# Reading the interface of a minibinder, mutation by mutation

The target is a plasmid stabilization protein from Planctomycetota.

Target sequence: MTYTVVWKPAAEDELARMWTDAADRAAVTAAANDIDRLLGSSPHDQGESRSGAVRVMFLHPLGVFFHTEDEDRIVSVLRVWRVT

Starting binder: DEEFDFERAGRQFLELLRKNGLGISEERLRRAAEDPEALLDIVADIQNEAPDSPESQLILAIVKRAIQEDLEEFVRAFKKALEEAQ

Here is the predicted structure of the unmutated complex.
Amino acid sequence: MTYTVVWKPAAEDELARMWTDAADRAAVTAAANDIDRLLGSSPHDQGESRSGAVRVMFLHPLGVFFHTEDEDRIVSVLRVWRVT
Amino acid sequence: DEEFDFERAGRQFLELLRKNGLGISEERLRRAAEDPEALLDIVADIQNEAPDSPESQLILAIVKRAIQEDLEEFVRAFKKALEEAQ
């Protein structure tokens, strides 16, 4: 079951900014890649939600808000921030 | 485990947004009261601008708990808080 993961422009800009400023850029890159992979393969196993609303997922050092569209098999990463 | 008090959380969230001088316009607050994604945009902006502040950490904790319980109910509680504060 494979979903297309789309990182919204705001999330892409936030990720790029965090990467540029990060003390450990490899950790930021690895977390972003893992988030993309997990959301592409099993988005319903990630994060928390009571209904088809936006979910939150944490994968150190990142947090993301994301939304899943099951009929289109799209996961949208809406925002990303650094978790301390 | 204590039950989550949506109305108290909504008032706390509004209070934090207004008291900290974060530059969030009333128009933006009204949109957040109607749209969970608009509310989460405010949260993400705060996390990115001041990730280490006690206020930002408290805001994220409230919203994380609201997402765990029922984000749409939290948005309704925030709307009520906003209307009452006028």

All structures and binding changes here are computed predictions, not measurements.

## The polar edge

Would you expect D52G with Q68G to loosen the binder's hold?

Result: No, the predicted hold tightens. Binder loop residue Asp52 gives up a salt bridge to target Arg82. On helix 4, Gln68 hydrogen-bonds to target Glu48, whereas Gly68 only grazes Glu48 and Arg50. These losses do not explain the gain, and neither mutation can be credited alone. This mutant becomes the baseline.

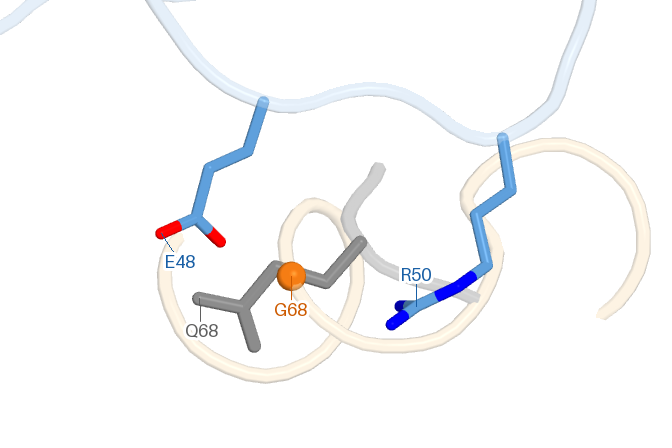
Q68G beside target Glu48 and Arg50, with the old side chain gray, the new one orange and target residues blue. Only one of the repeated predictions is pictured each time, with dashes for its possible hydrogen bonds; a bond that most other predictions lack is treated as absent in the text.

Does E69L improve on the baseline?

Result: No, predicted binding is on par. The backbone of binder Glu69 hydrogen-bonds to target Arg50, while leucine merely brushes it. That bond seems to matter little, and Glu69 stays.

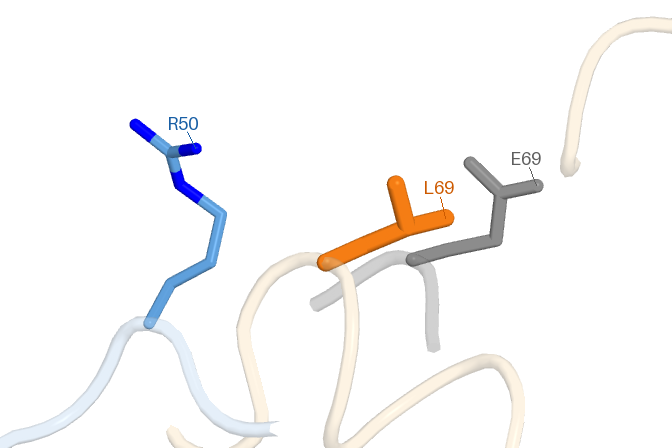
E69L beside target Arg50.

## The aromatic patch

Is L60R a gain-of-affinity mutation?

Result: No, predicted affinity falls sharply. Leu60, on binder helix 4, rests against target Trp81; with arginine, no reliable complex emerges. A long, charged side chain probably pays too much to shed water in this nonpolar spot.

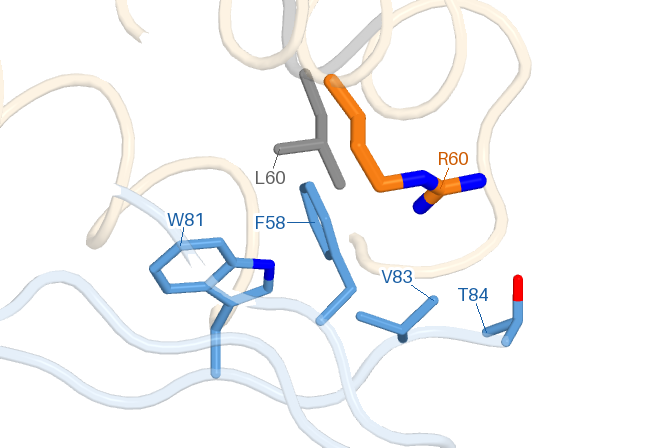
L60R among target Phe58, Trp81, Val83 and Thr84.

Should Q47L with K64M weaken the binder's grip?

Result: No, the modelled grip is much stronger. Binder position 47, on helix 3, still meets target Trp81, and position 64, on helix 4, still meets target Phe58. Nonpolar side chains now cover these rings in place of an amide and a charge, which likely buries them more favorably. The individual shares are unknown, and both mutations join the baseline.

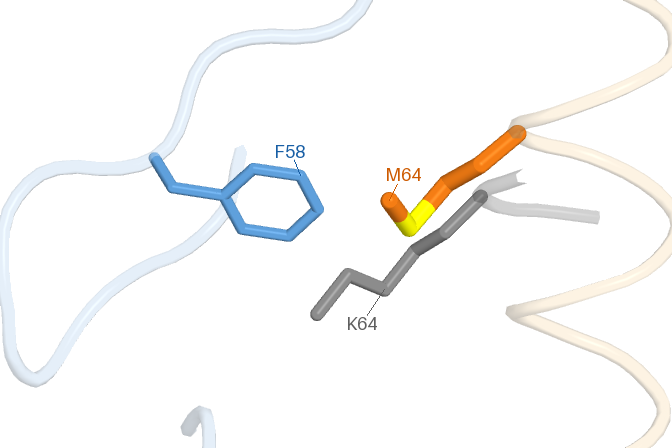
K64M beside target Phe58.

## Helix 3 and the target's strands

Is the A44E mutant an advance on the baseline?

Result: No, it is a large predicted step backward, with no dependable binding arrangement. Binder Ala44 nestles against target Phe65 and Arg79. Glutamate might seem a good partner for that arginine, but there is probably no room for it.

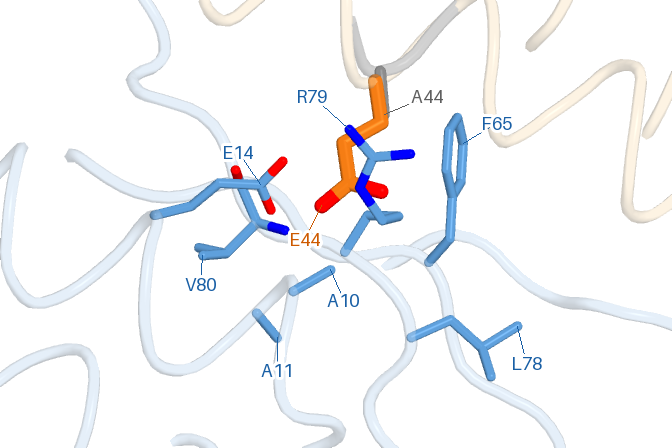
A44E, overlaid on the baseline pose, near target Glu14, Phe65 and Arg79.

Does E37D with G68S raise affinity?

Result: No, computed affinity drops steeply, and the binder's placement becomes uncertain. Binder Glu37 only skims target Val54, His67 and Leu78, and Gly68 skims target Glu48. Such light contacts explain little, and either mutation could be responsible.

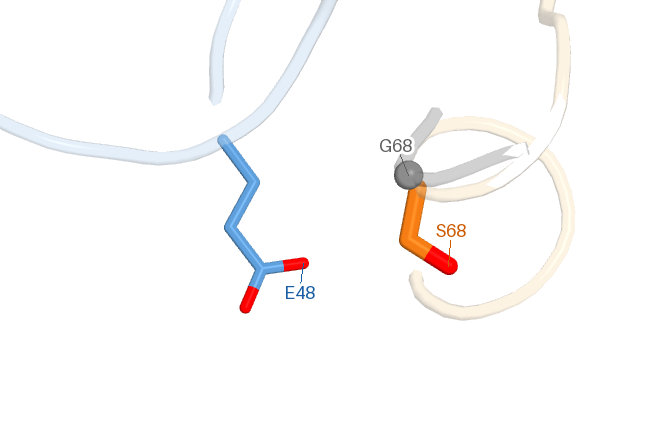
G68S, overlaid on the baseline pose, beside target Glu48.

Would D41R with Q57M loosen the hold?

Result: Yes, the predicted hold loosens greatly, leaving no convincing complex. Binder Asp41 forms a salt bridge with target Arg79, so reversing its charge plausibly turns attraction into repulsion. Gln57, on binder helix 4, has only a glancing contact with target Thr84, but its mutation may contribute too.

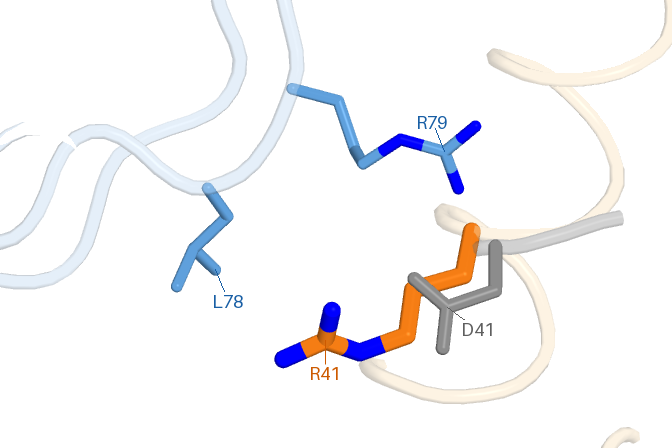
D41R beside target Leu78 and Arg79.

## The nonpolar face and its rim

Does L40F with I67V make a better binder?

Result: No, it is predicted to be a step backward. On helix 3, Phe40 meets target Val54 and Phe65 just as leucine does. On helix 4, the shorter Val67 keeps target Val56 and picks up Ser49, but loses Phe65. Binder Met64 also gains Val56. Poorer coverage of Phe65 may be the cost, though the added bulk at 40 could matter as well.

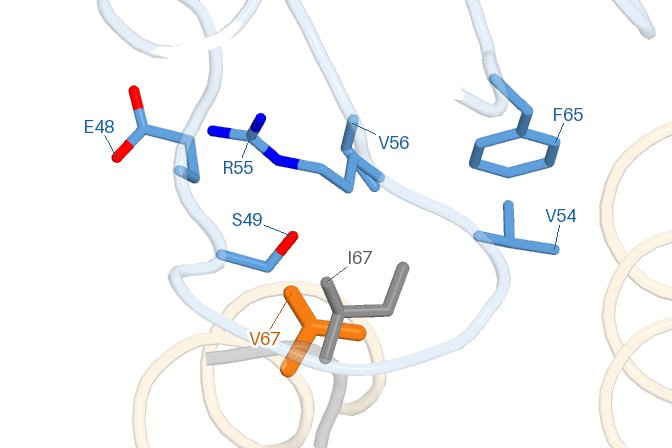
I67V among target Ser49, Val56 and Phe65.

Is Q57H an affinity-raising mutation?

Result: No, modelled affinity falls. Binder His57 hydrogen-bonds to target Thr84, which glutamine only brushes in the baseline, so the contacts do not account for the decline. A new hydrogen bond need not be a net gain, since both partners must give up bonds to water.

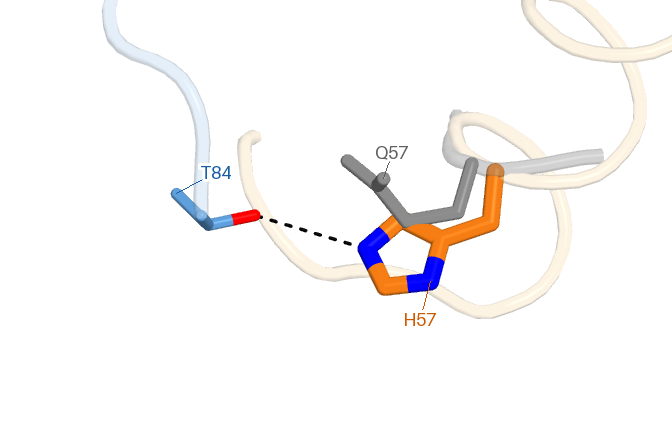
Q57H beside target Thr84.

Would you expect L47F to slacken the grip?

Result: Yes, the computed grip slackens. Binder Phe47 lies against target Trp81 as leucine does, and Met64 gains contact with target Val56. Pairing aromatic rings sounds attractive, but the smaller, more adaptable leucine apparently fits better.

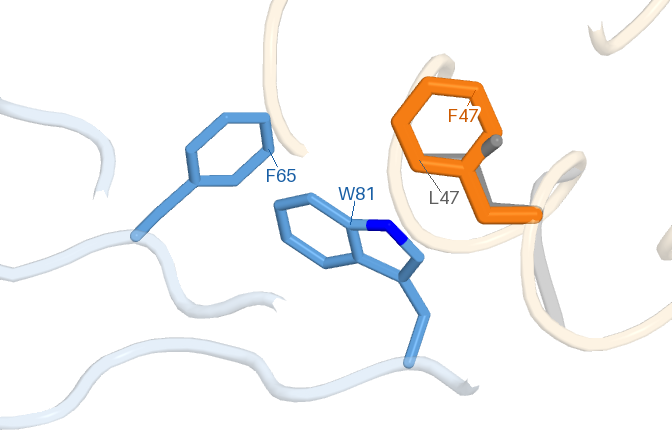
L47F beside target Phe65 and Trp81.

Is L60Y with V63M an improvement on the baseline?

Result: No, predicted binding is weaker. Binder Tyr60 retains leucine's partners, target Phe58 and Trp81. Binder Val63 lightly touches target Phe65, but Met63 finds no lasting partner, and binder Val43 loses Phe65 too. One or both larger side chains may disturb how the helices sit.

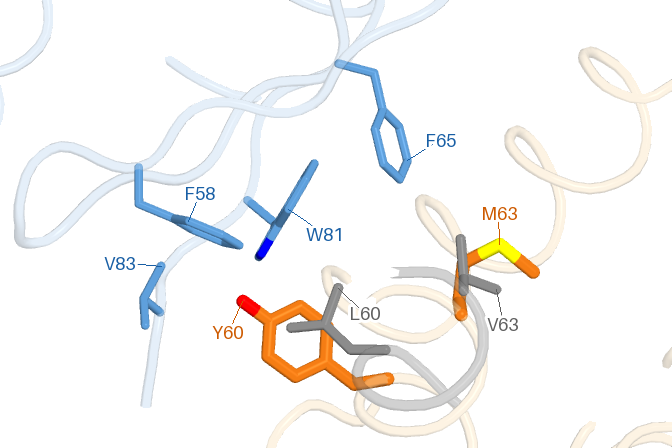
L60Y and V63M among target Phe58, Phe65 and Trp81.

## Where helix 3 meets the loop

Does N48K with P51A increase affinity?

Result: No, predicted affinity falls heavily, and no trustworthy complex forms. Binder Asn48 hydrogen-bonds to target Glu14 and the backbone of Val80 while leaning on Trp81. Lysine could pair with Glu14, but probably cannot reproduce the short amide's geometry. Loop residue Pro51 hardly reaches target Arg82 and Thr84, yet replacing it may alter the loop, so the cause stays open.

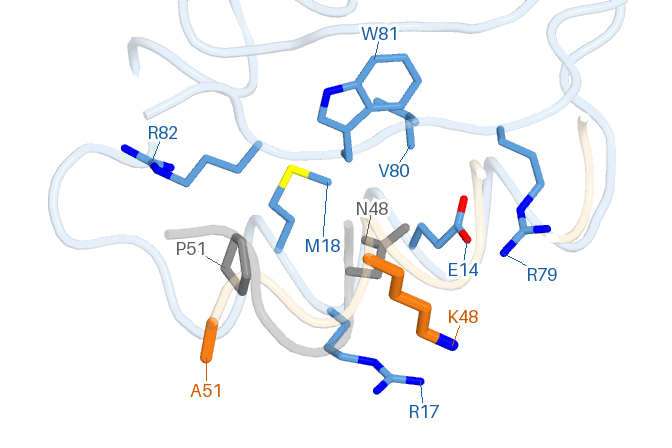
N48K and P51A, overlaid on the baseline pose, near target Glu14, Val80, Trp81 and Arg82.

## Around target Val54, Val56 and Phe65

Should L40F with L60I loosen the hold?

Result: Yes, the modelled hold loosens. Binder Phe40 again keeps target Val54 and Phe65. Ile60 keeps target Trp81 but trades Phe58 for Phe65, while binder Ile67 loses Phe65. The mutations preserve nonpolar character, so shape is the likely issue, at either position or both.

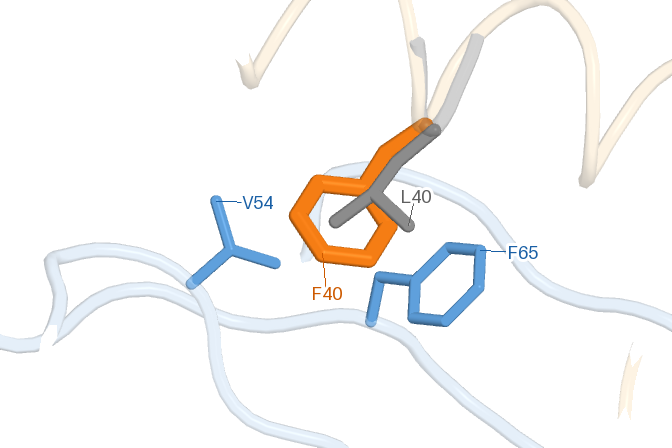
L40F beside target Val54 and Phe65.

Does E37L with D41L outperform the baseline?

Result: No, it is a major predicted setback. Binder Leu37 settles against target Val54, and Met64 gains target Val56. Leu41 touches target Arg79 and keeps the backbone hydrogen bond to it, but the salt bridge is gone. Together with the D41R mutant, this suggests that the acid matters, although neither tests it alone.

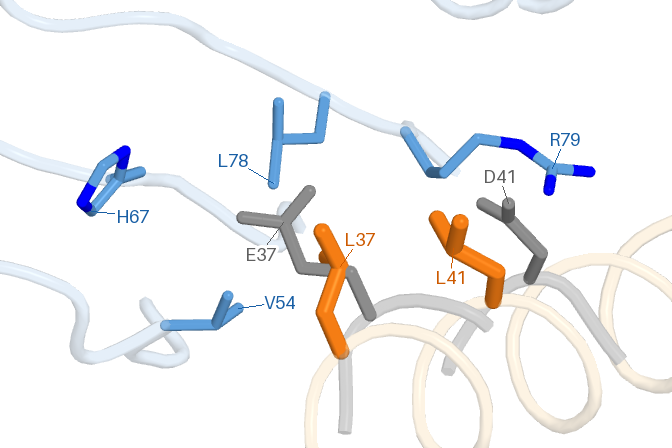
E37L and D41L near target Val54, His67, Leu78 and Arg79.

Is L40Y a gain-of-affinity mutation?

Result: No, computed affinity plunges, and the binder has no well-defined position. Binder Leu40 fits against target Val54 and Phe65. Both phenylalanine mutants keep those contacts, albeit with weaker predicted binding, so tyrosine's hydroxyl may add crowding or be buried without a partner.

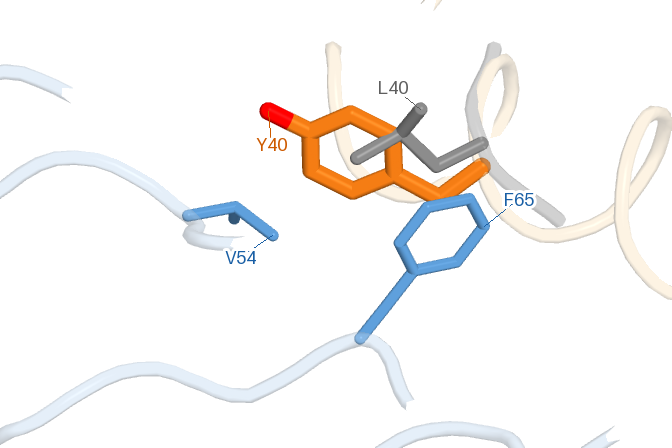
L40Y, overlaid on the baseline pose, beside target Val54 and Phe65.

Would you expect M64V to weaken the hold?

Result: No, the predicted hold tightens. Binder Met64 contacts target Phe58, whereas valine engages both Phe58 and Val56. Methionine also reaches Val56 in several weaker mutants, so that contact is no guarantee; valine's compact, less flexible shape may be what helps. This mutant becomes the baseline.

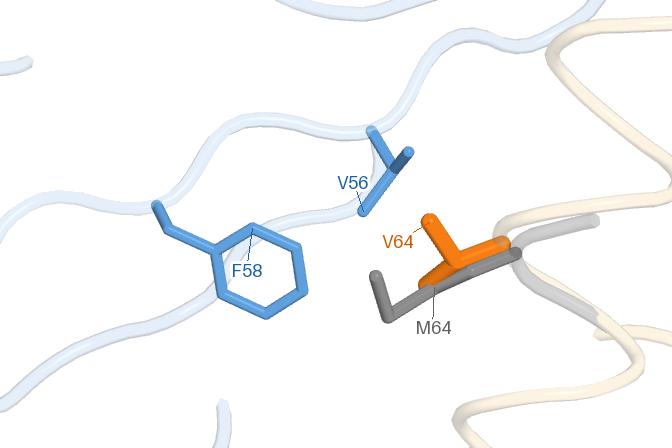
M64V beside target Val56 and Phe58.

## What this target wants

The best design carries Q47L, D52G, K64V (by way of methionine) and Q68G. Its predicted binding is far better than the starting binder's, and its interface is modelled with confidence.

Final binder: DEEFDFERAGRQFLELLRKNGLGISEERLRRAAEDPEALLDIVADILNEAPGSPESQLILAIVVRAIGEDLEEFVRAFKKALEEAQ

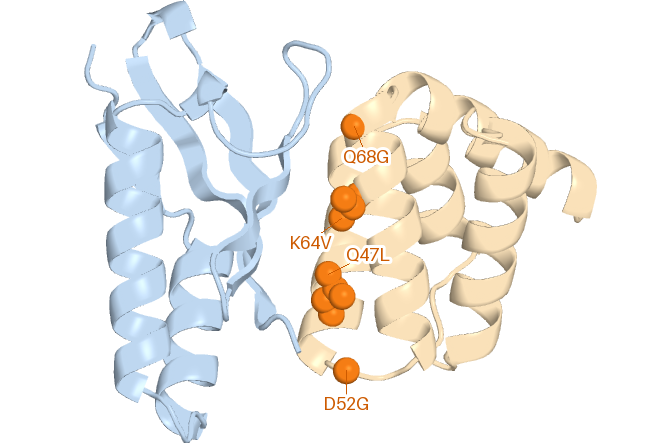
The whole final complex, with the target pale blue, the binder pale orange and side chains that differ from the start as orange spheres.

The predictions favor closely fitted aliphatic side chains over the target's nonpolar strand residues. Binder Leu40 covers target Val54 and Phe65, Leu47 covers Trp81, and Leu60 spans Phe58 and Trp81. Binder Val64 bridges target Val56 and Phe58, while Val43, Val63 and Ile67 gather around Phe65. Position 44 appears to need something as small as alanine.

They also favor keeping the polar anchors: binder Asp41 and Asp45 paired with target Arg79, and Asn48 bonded to target Glu14 and the Val80 backbone. Binder Gln57, which hydrogen-bonds to target Thr84 in the final model, is preferred over histidine. The salt bridge from binder position 52 and the hydrogen bond from 68 appear dispensable, with glycines favored there as a pair.

The predictions argue against charge at binder positions 44 and 60, aromatic rings at 40 and 47, and probably any loss of the acid at 41. Above all, they favor fit over size or extra contacts.